# Mutating a nanobody against a Vibrio L,D-TPase domain protein

The target was an L,D-TPase catalytic domain-containing protein from Vibrio.

Target sequence: MFRICMLFLLISSVSFPAYPHTQTKDKILVIKSERVLLLLKNNKIAKEYKIALGKNPVGDKVKQGDNKTPEGKYQIVSKNSQSKFYLNLAINYPSKLDIKEANRLGVNPGGNIVIHGLPNKAPSFIHDELMSEDWTNGCISLHNSDIKDLFDSVPVGTSIDILP

Starting nanobody, numbered sequentially along the chain: EVQLVESGGGLVQPGGSLRLSCAASGGTSSYRYRGWFRQAPGKEREFVAAIRRSDGYTAYADSVKGRFTISADNSKNTAYLQMNSLKPEDTAVYYCAKVNLPGVDDWGQGTLVTVSS

Folding the sequences together gives this model.
């Protein structure tokens, strides 16, 4: 990441503060209680998607196998078009804070938390039903058209905040 | 343990009919749909038809709509696939399945349907 911005408008006498970052202004906001993922551009909602969560959707993920979707600040660290769940965007769970909490509790925090589509082997007739339930082991699932749109819209490094 | 046993496959001429049966035994595990899938040689297994246990809602692949009919007799734990107006492209091994979320929980062993003149 680089600094907030000195913009230059070529009217450089414009003072501070700010220096917009083109790609760093985009941010993903997940609101778990609302089952929504928002793509923000310049702090404005550009896109909104319905999501499904882990099977145990209330509360922050603490350990491997708890089926909870993490809460906190993360980044997209990789994109994979060769997924068993159509497309995926991986996040950097566990964060340093997640690792500290897991160590304090004496547990393995787990990993491999991604934003992904629906299972490739799921018959199409159940796709809408899948999106009406929290079915994952902690990942965030979108309908395939929605994950495609998100995948095409965000680069690696995009910030993601996951809220209760 | 639950087993799914298909029967009713065979050789049939184009335009003919077959009725497949799928009996479930060995348990009362919860599942949402009984389904039929098929796999032709060298191809991936594909959806054919499904019936929802709770209300009898049916779904069909586009390639079989109007020709195939799925039904169930819940008192016998049996699902049926009536296949009419069969075409050579319907040739496949037909699998019965228990379908839940996020996908298929159990498969049968399959029954071969061959449509050939």
């Amino acid at each position: 990441m680089f600094r907030i911005c000195m913009l230059f408008l070529l009217i450089s006498s414009v003072s501070f503060p700010a220096y917009p970052h083109t790609q760093t202004k985009d941010k993903i906001l997940v609101i778990k209680s609302e089952r929504v993922l928002l793509l923000l551009k310049n702090n404005k909602i550009a896109k909104e998607y319905k999501i499904a969560l882990g099977k145990n959707p209330v509360g922050d993920k603490v350990k491997q196998g708890d089926n909870k979707t993490p809460e906190g600040k993360y980044q997209i660290v990789s994109k994979n078009s060769q997924s068993k769940f159509y497309l995926n965007l991986a996040i950097n769970y566990p964060s340093k804070l997640d690792i500290k909490e897991a160590n304090r509790l004496g547990v393995n925090p787990g990993g491999n938390i991604v934003i992904h589509g629906l299972p490739n082997k799921a018959p199409s007739f159940i796709h809408d039903e899948l999106m009406s339930e929290d079915w994952t082991n902690g990942c965030i699932s979108l309908h395939n058209s929605d994950i495609k749109d998100l995948f095409d819209s965000v680069p690696v490094g995009t910030s993601i905040d996951i809220l209760p | 343990e639950v087993q799914l046993v298909e029967s009713g496959g065979g050789l049939v001429q184009p335009g003919g009919s077959l009725r497949l049966s799928c009996a479930a035994s060995g348990g009362t595990s919860s599942y949402r749909y009984r389904g039929w899938f098929r796999q032709a040689p060298g191809k991936e297994r594909e959806f054919v038809a499904a019936i929802r246990r709770s209300d009898g809602y049916t779904a069909y692949a586009d390639s079989v709509k109007g020709r195939f009919t799925i039904s169930a007799d819940n008192s016998k734990n049996t699902a049926y696939l009536q296949m009419n107006s069969l075409k050579p492209e319907d040739t496949a091994v037909y699998y019965c399945a228990k379908v839940n979320l996020p996908g298929v929980d159990d498969w049968g062993q399959g029954t071969l349907v061959t449509v050939s003149s």

All structures and binding effects described here were computed from modelled interfaces, and none was measured.

## Round 1: L101K

L101, in the binder's CDR3, lay against target residues I126, E129, L130 and E133. The L101K variant was predicted to lose much of its affinity. No reliable pose emerged. Lysine might have paired with the glutamates, but its charge probably made it a poor substitute for leucine beside I126 and L130.

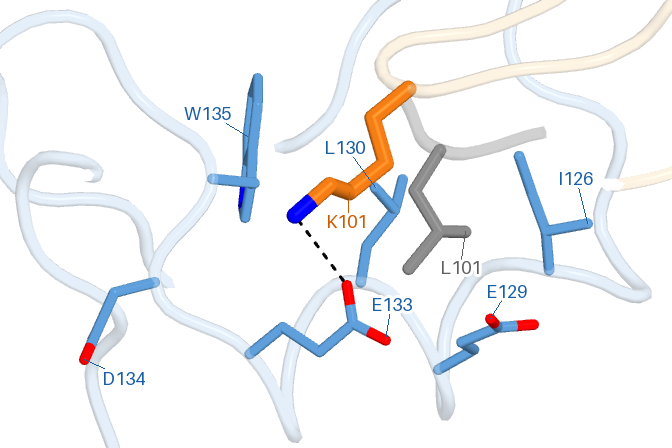
L101K with target residues I126, E129, L130 and E133; in the close-ups the old side chain is gray, the new one orange and the target blue. These views use one predicted model apiece and draw its polar contacts as dashes; only those that persist from model to model count as bonds in the text.

## Round 2: A59L and G103T

The binder's A59, in CDR2, rested on target F125, while G103 in CDR3 only grazed target P123 and I126. According to the model, A59L with G103T likely weakened binding a great deal. The nanobody could not be placed with confidence. Both mutations added bulk, so crowding was plausible, but neither could be singled out.

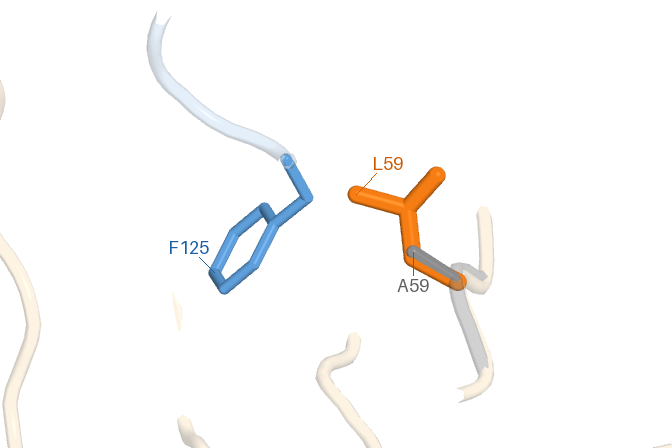
A59L beside target F125, with the variant laid onto the earlier design's pose.

## Round 3: R32H

R32, in the binder's CDR1, formed salt bridges with target E129 and E133. The prediction classed R32H as affinity-reducing. H32 touched and hydrogen-bonded to E129 but no longer reached E133. Elsewhere on the binder, R52 gained a salt bridge to E129, V104 met P123, and L101 lost touch with E129. A shorter, mostly neutral histidine probably could not serve both carboxylates as arginine had.

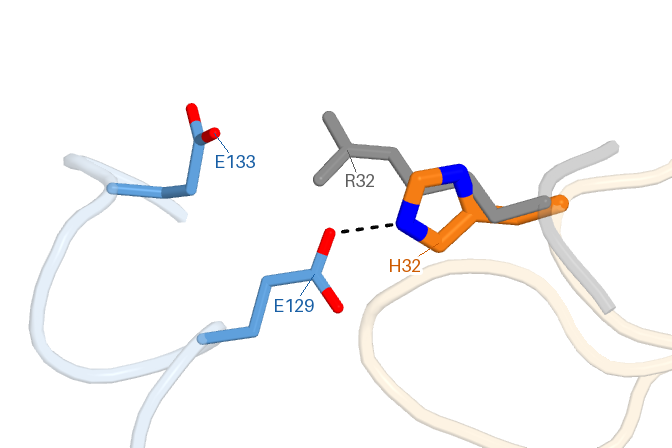
R32H with target E129 and E133.

## Round 4: P102Q

The binder's P102, in CDR3, sat against target W135. The P102Q variant lost affinity in the model. Q102 kept W135 and added target P119, the binder's R52 paired with E129, and its V99 shifted from F125 to P123. Despite the new contacts, giving up proline may have loosened the loop and drawn V99 off its aromatic partner.

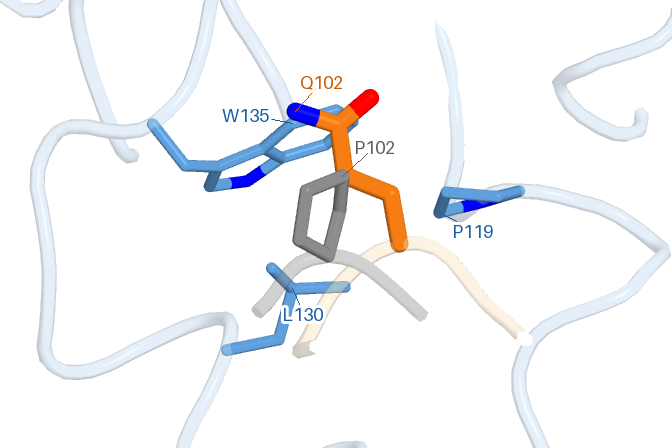
P102Q with target P119, L130 and W135.

## Round 5: Y33V

Y33, in the binder's CDR1, packed against target F125 and I126 and hydrogen-bonded to E129. Judging by the model, Y33V likely diminished binding severely. It gave no dependable pose. Valine has neither a ring to cover those hydrophobic residues nor a side-chain donor for the glutamate, and either loss could have mattered.

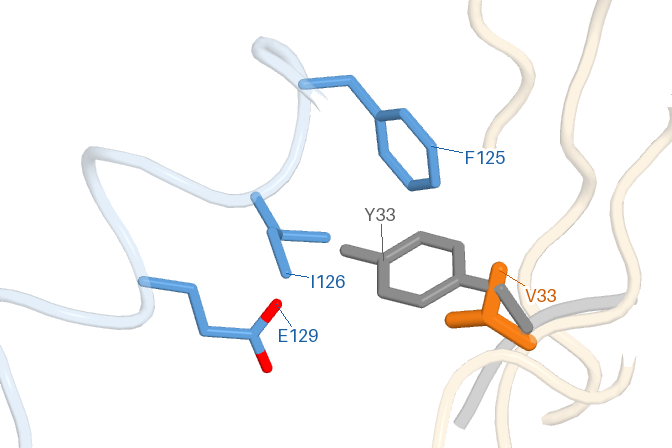
Y33V with target F125, I126 and E129, laid onto the earlier design's pose.

## Round 6: P102D

Here the binder's P102, the partner of target W135, became aspartate. The computed verdict on P102D was strongly affinity-reducing. No convincing complex formed in the model. Like glutamine, aspartate removed proline's backbone restraint, and its negative charge beside a nonpolar patch probably added to the cost.

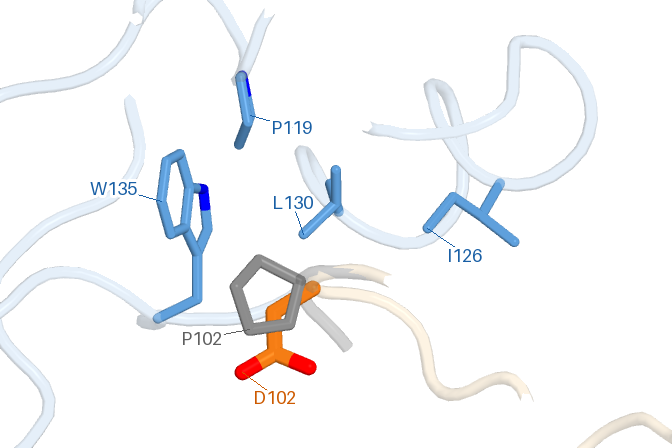
P102D with target P119, I126, L130 and W135, laid onto the earlier design's pose.

## Round 7: Y33D and L101Q

The binder's Y33 and L101 both touched target I126 and E129, with Y33 also covering F125 and L101 reaching L130 and E133. The Y33D/L101Q variant was expected to suffer a large loss of affinity. Its placement was uncertain. Both mutations stripped away hydrophobic surface, and D33 would likely repel E129, though their shares could not be separated.

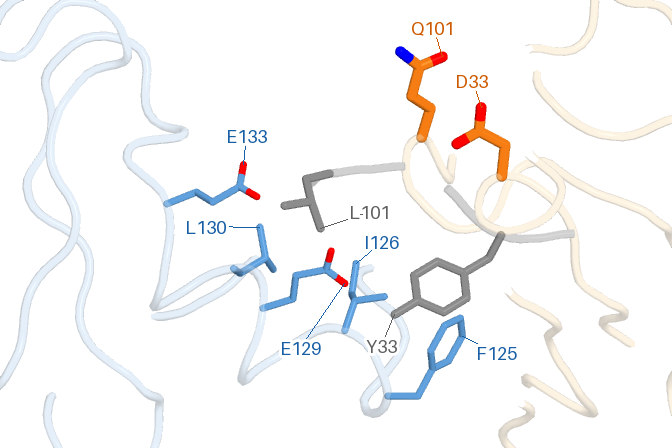
Y33D and L101Q with target F125, I126, E129, L130 and E133, laid onto the earlier design's pose.

## Round 8: L101V

This mutation shortened the binder's L101, which spanned target I126, E129, L130 and E133. The model suggested that L101V sharply diminished binding. It found no trustworthy pose. Since valine is also nonpolar, this site seemed to need leucine's reach and shape as well as its hydrophobicity.

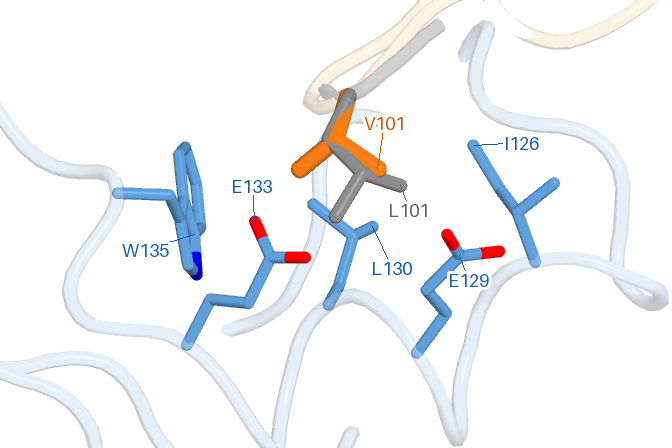
L101V with target I126, E129, L130, E133 and W135.

## Round 9: V99Y and V104I

In the binder's CDR3, V99 touched target F125, whereas V104 had no consistent partner on the target. Together, V99Y and V104I were predicted to be strongly affinity-reducing. The binding mode was unresolved. Tyrosine may have been too large beside F125, but a contribution from V104I could not be excluded.

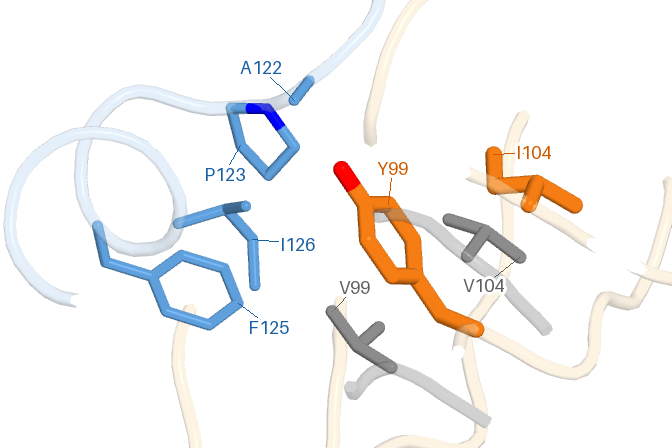
V99Y and V104I with target A122, P123, F125 and I126.

## Round 10: R32Y

Tyrosine replaced the binder's R32, which had bridged target E129 and E133. The R32Y variant showed a steep fall in predicted affinity. No credible pose was found. As with histidine, the likely problem was the loss of a long, positively charged side chain facing an acidic patch.

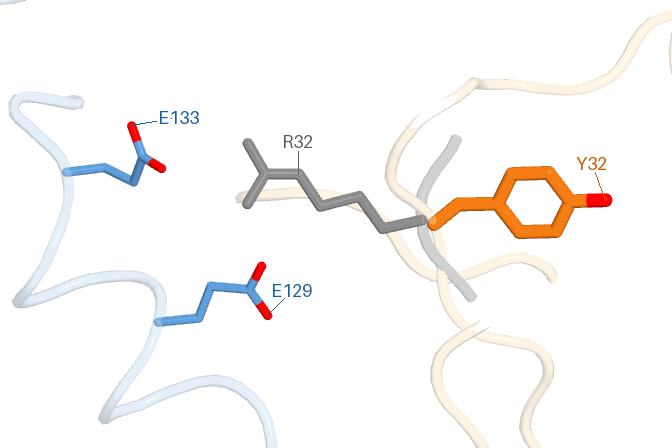
R32Y with target E129 and E133.

## Round 11: Y57K

Y57, in the binder's CDR2, made no lasting contact with the target. By the model's account, Y57K likely had little effect on binding. K57 also stayed clear of the target, which probably explained the tolerance, although the binder's V99 lost its contact with F125. The working design was still the starting sequence.

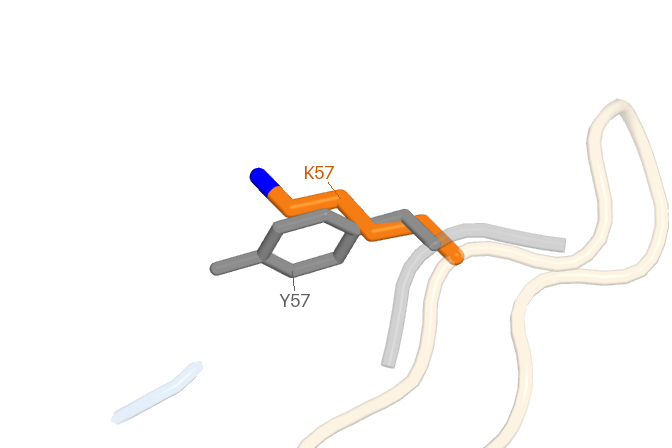
Y57K, with no target residue close enough to be drawn.

## Round 12: Y33W and Y57K

Y57K, away from the interface, was now combined with a change to the binder's Y33, which touched target F125 and I126 and hydrogen-bonded to E129. The pair was predicted to be affinity-enhancing, and both mutations entered the working design.

W33 kept the F125 packing and the E129 hydrogen bond but lost I126, and the binder's R52 gained a salt bridge to E129. Because Y57K alone had been about neutral, tryptophan was the likelier cause, perhaps by offering a broader aromatic face while retaining a donor. The R52 bridge had also appeared with R32H and P102Q, so it was no guarantee of improvement.

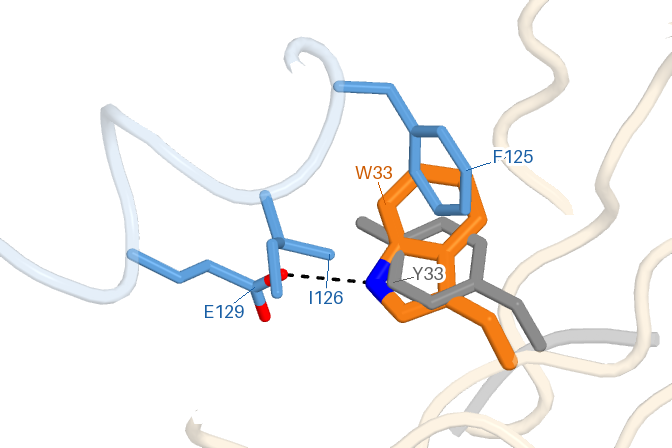
Y33W with target F125, I126 and E129.

## Round 13: L101Q and G103L

In the working design, L101 still lay across target I126, E129, L130 and E133, and G103 just brushed I126. The L101Q/G103L variant lost a great deal of modelled affinity. It had no well-defined pose. A polar residue at 101 was suspect given the earlier rounds, but replacing the flexible glycine could also have strained CDR3.

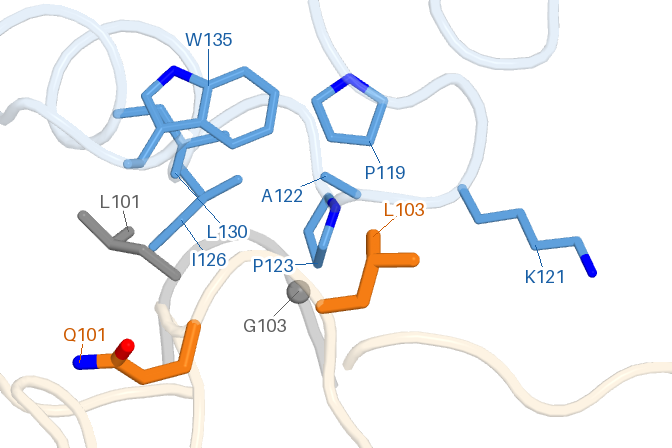
L101Q and G103L with target residues including P123, I126, L130 and W135.

## Round 14: A59P and L101R

The binder's A59 contacted target F125, and its L101 covered I126, L130 and the neighbouring glutamates. The model indicated that A59P with L101R likely cut binding drastically. The complex could not be modelled reliably. Arginine may have shared lysine's difficulty at 101, and proline may have distorted the backbone at 59; the pairing left this open.

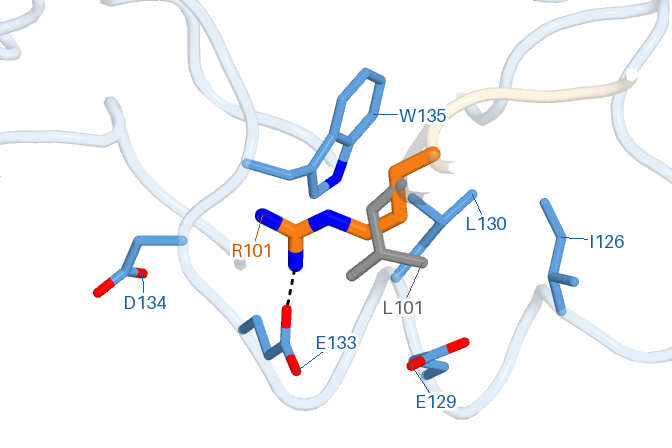
L101R with target I126, E129, L130 and E133.

## Round 15: A59D

The binder's A59, resting on target F125, was changed on its own to aspartate. The model marked A59D as affinity-enhancing, and it joined W33 and K57 in the working design. D59 still packed against F125 and found no new partner, so the contacts did not explain the gain.

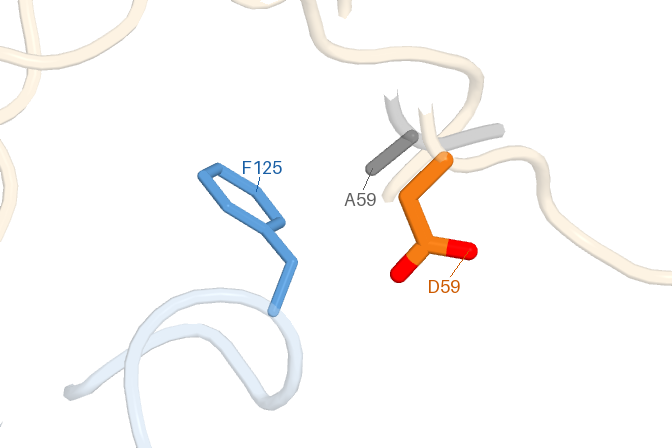
A59D beside target F125.

## Round 16: V99W

In the working design, V99 now touched both F125 and I126 of the target. The V99W variant was predicted to lose affinity heavily. The model settled on no firm pose. Together with the earlier variant carrying V99Y, this suggested a snug space with no room for a large ring.

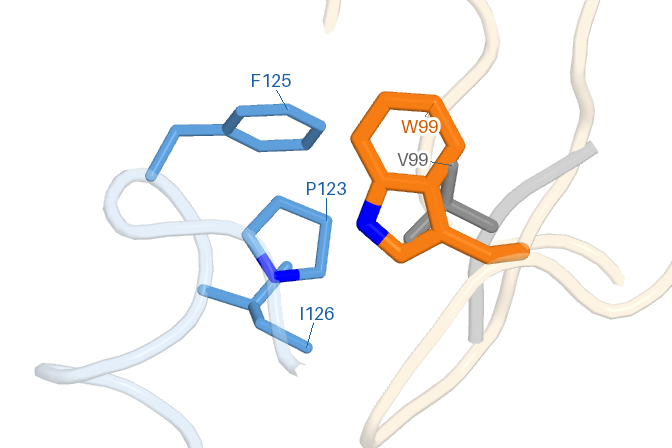
V99W with target P123, F125 and I126, laid onto the earlier design's pose.

## The resulting design and the target's preferences

The best design was that of round 15, carrying Y33W, Y57K and A59D. Its predicted binding was far better than the starting nanobody's, though confidence in the interface was only moderate.

Final sequence: EVQLVESGGGLVQPGGSLRLSCAASGGTSSYRWRGWFRQAPGKEREFVAAIRRSDGKTDYADSVKGRFTISADNSKNTAYLQMNSLKPEDTAVYYCAKVNLPGVDDWGQGTLVTVSS

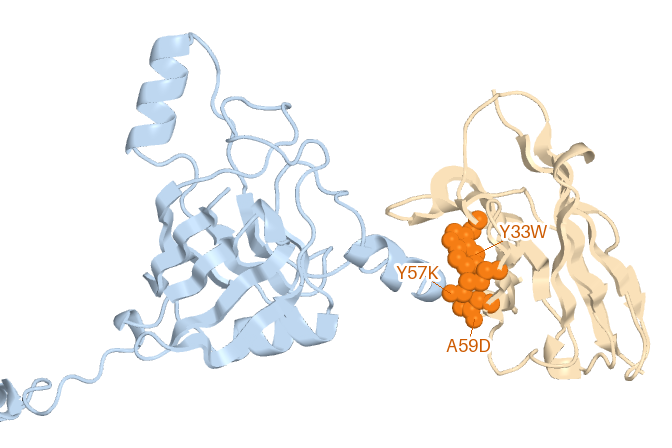
The whole final complex, with the target pale blue, the binder pale orange and the side chains that differ from the start as orange spheres.

The predictions favored a binder that enclosed the target's helical F125 and I126 while answering the charges of E129 and E133. F125 was surrounded by the binder's W33, A50, D59 and V99, along with framework residues F37 and F47. Position 33 did best with a large aromatic able to donate a hydrogen bond to E129, and in the final model W33 touched I126 as well. The glutamates called for arginine at 32, supported by R52.

In CDR3, the model preferred a compact valine at 99, leucine at 101 against I126 and L130, and proline at 102 against P119 and W135. Aspartate was favored over alanine at 59 for reasons that remained unclear, and position 57 tolerated lysine.

The changes to avoid, on these predictions, were removing the charge at 32 or the ring at 33, putting a large aromatic at 99, making 101 shorter or charged, and trading proline at 102 for a polar residue. Every variant that replaced G103 also fared badly, though always alongside another mutation.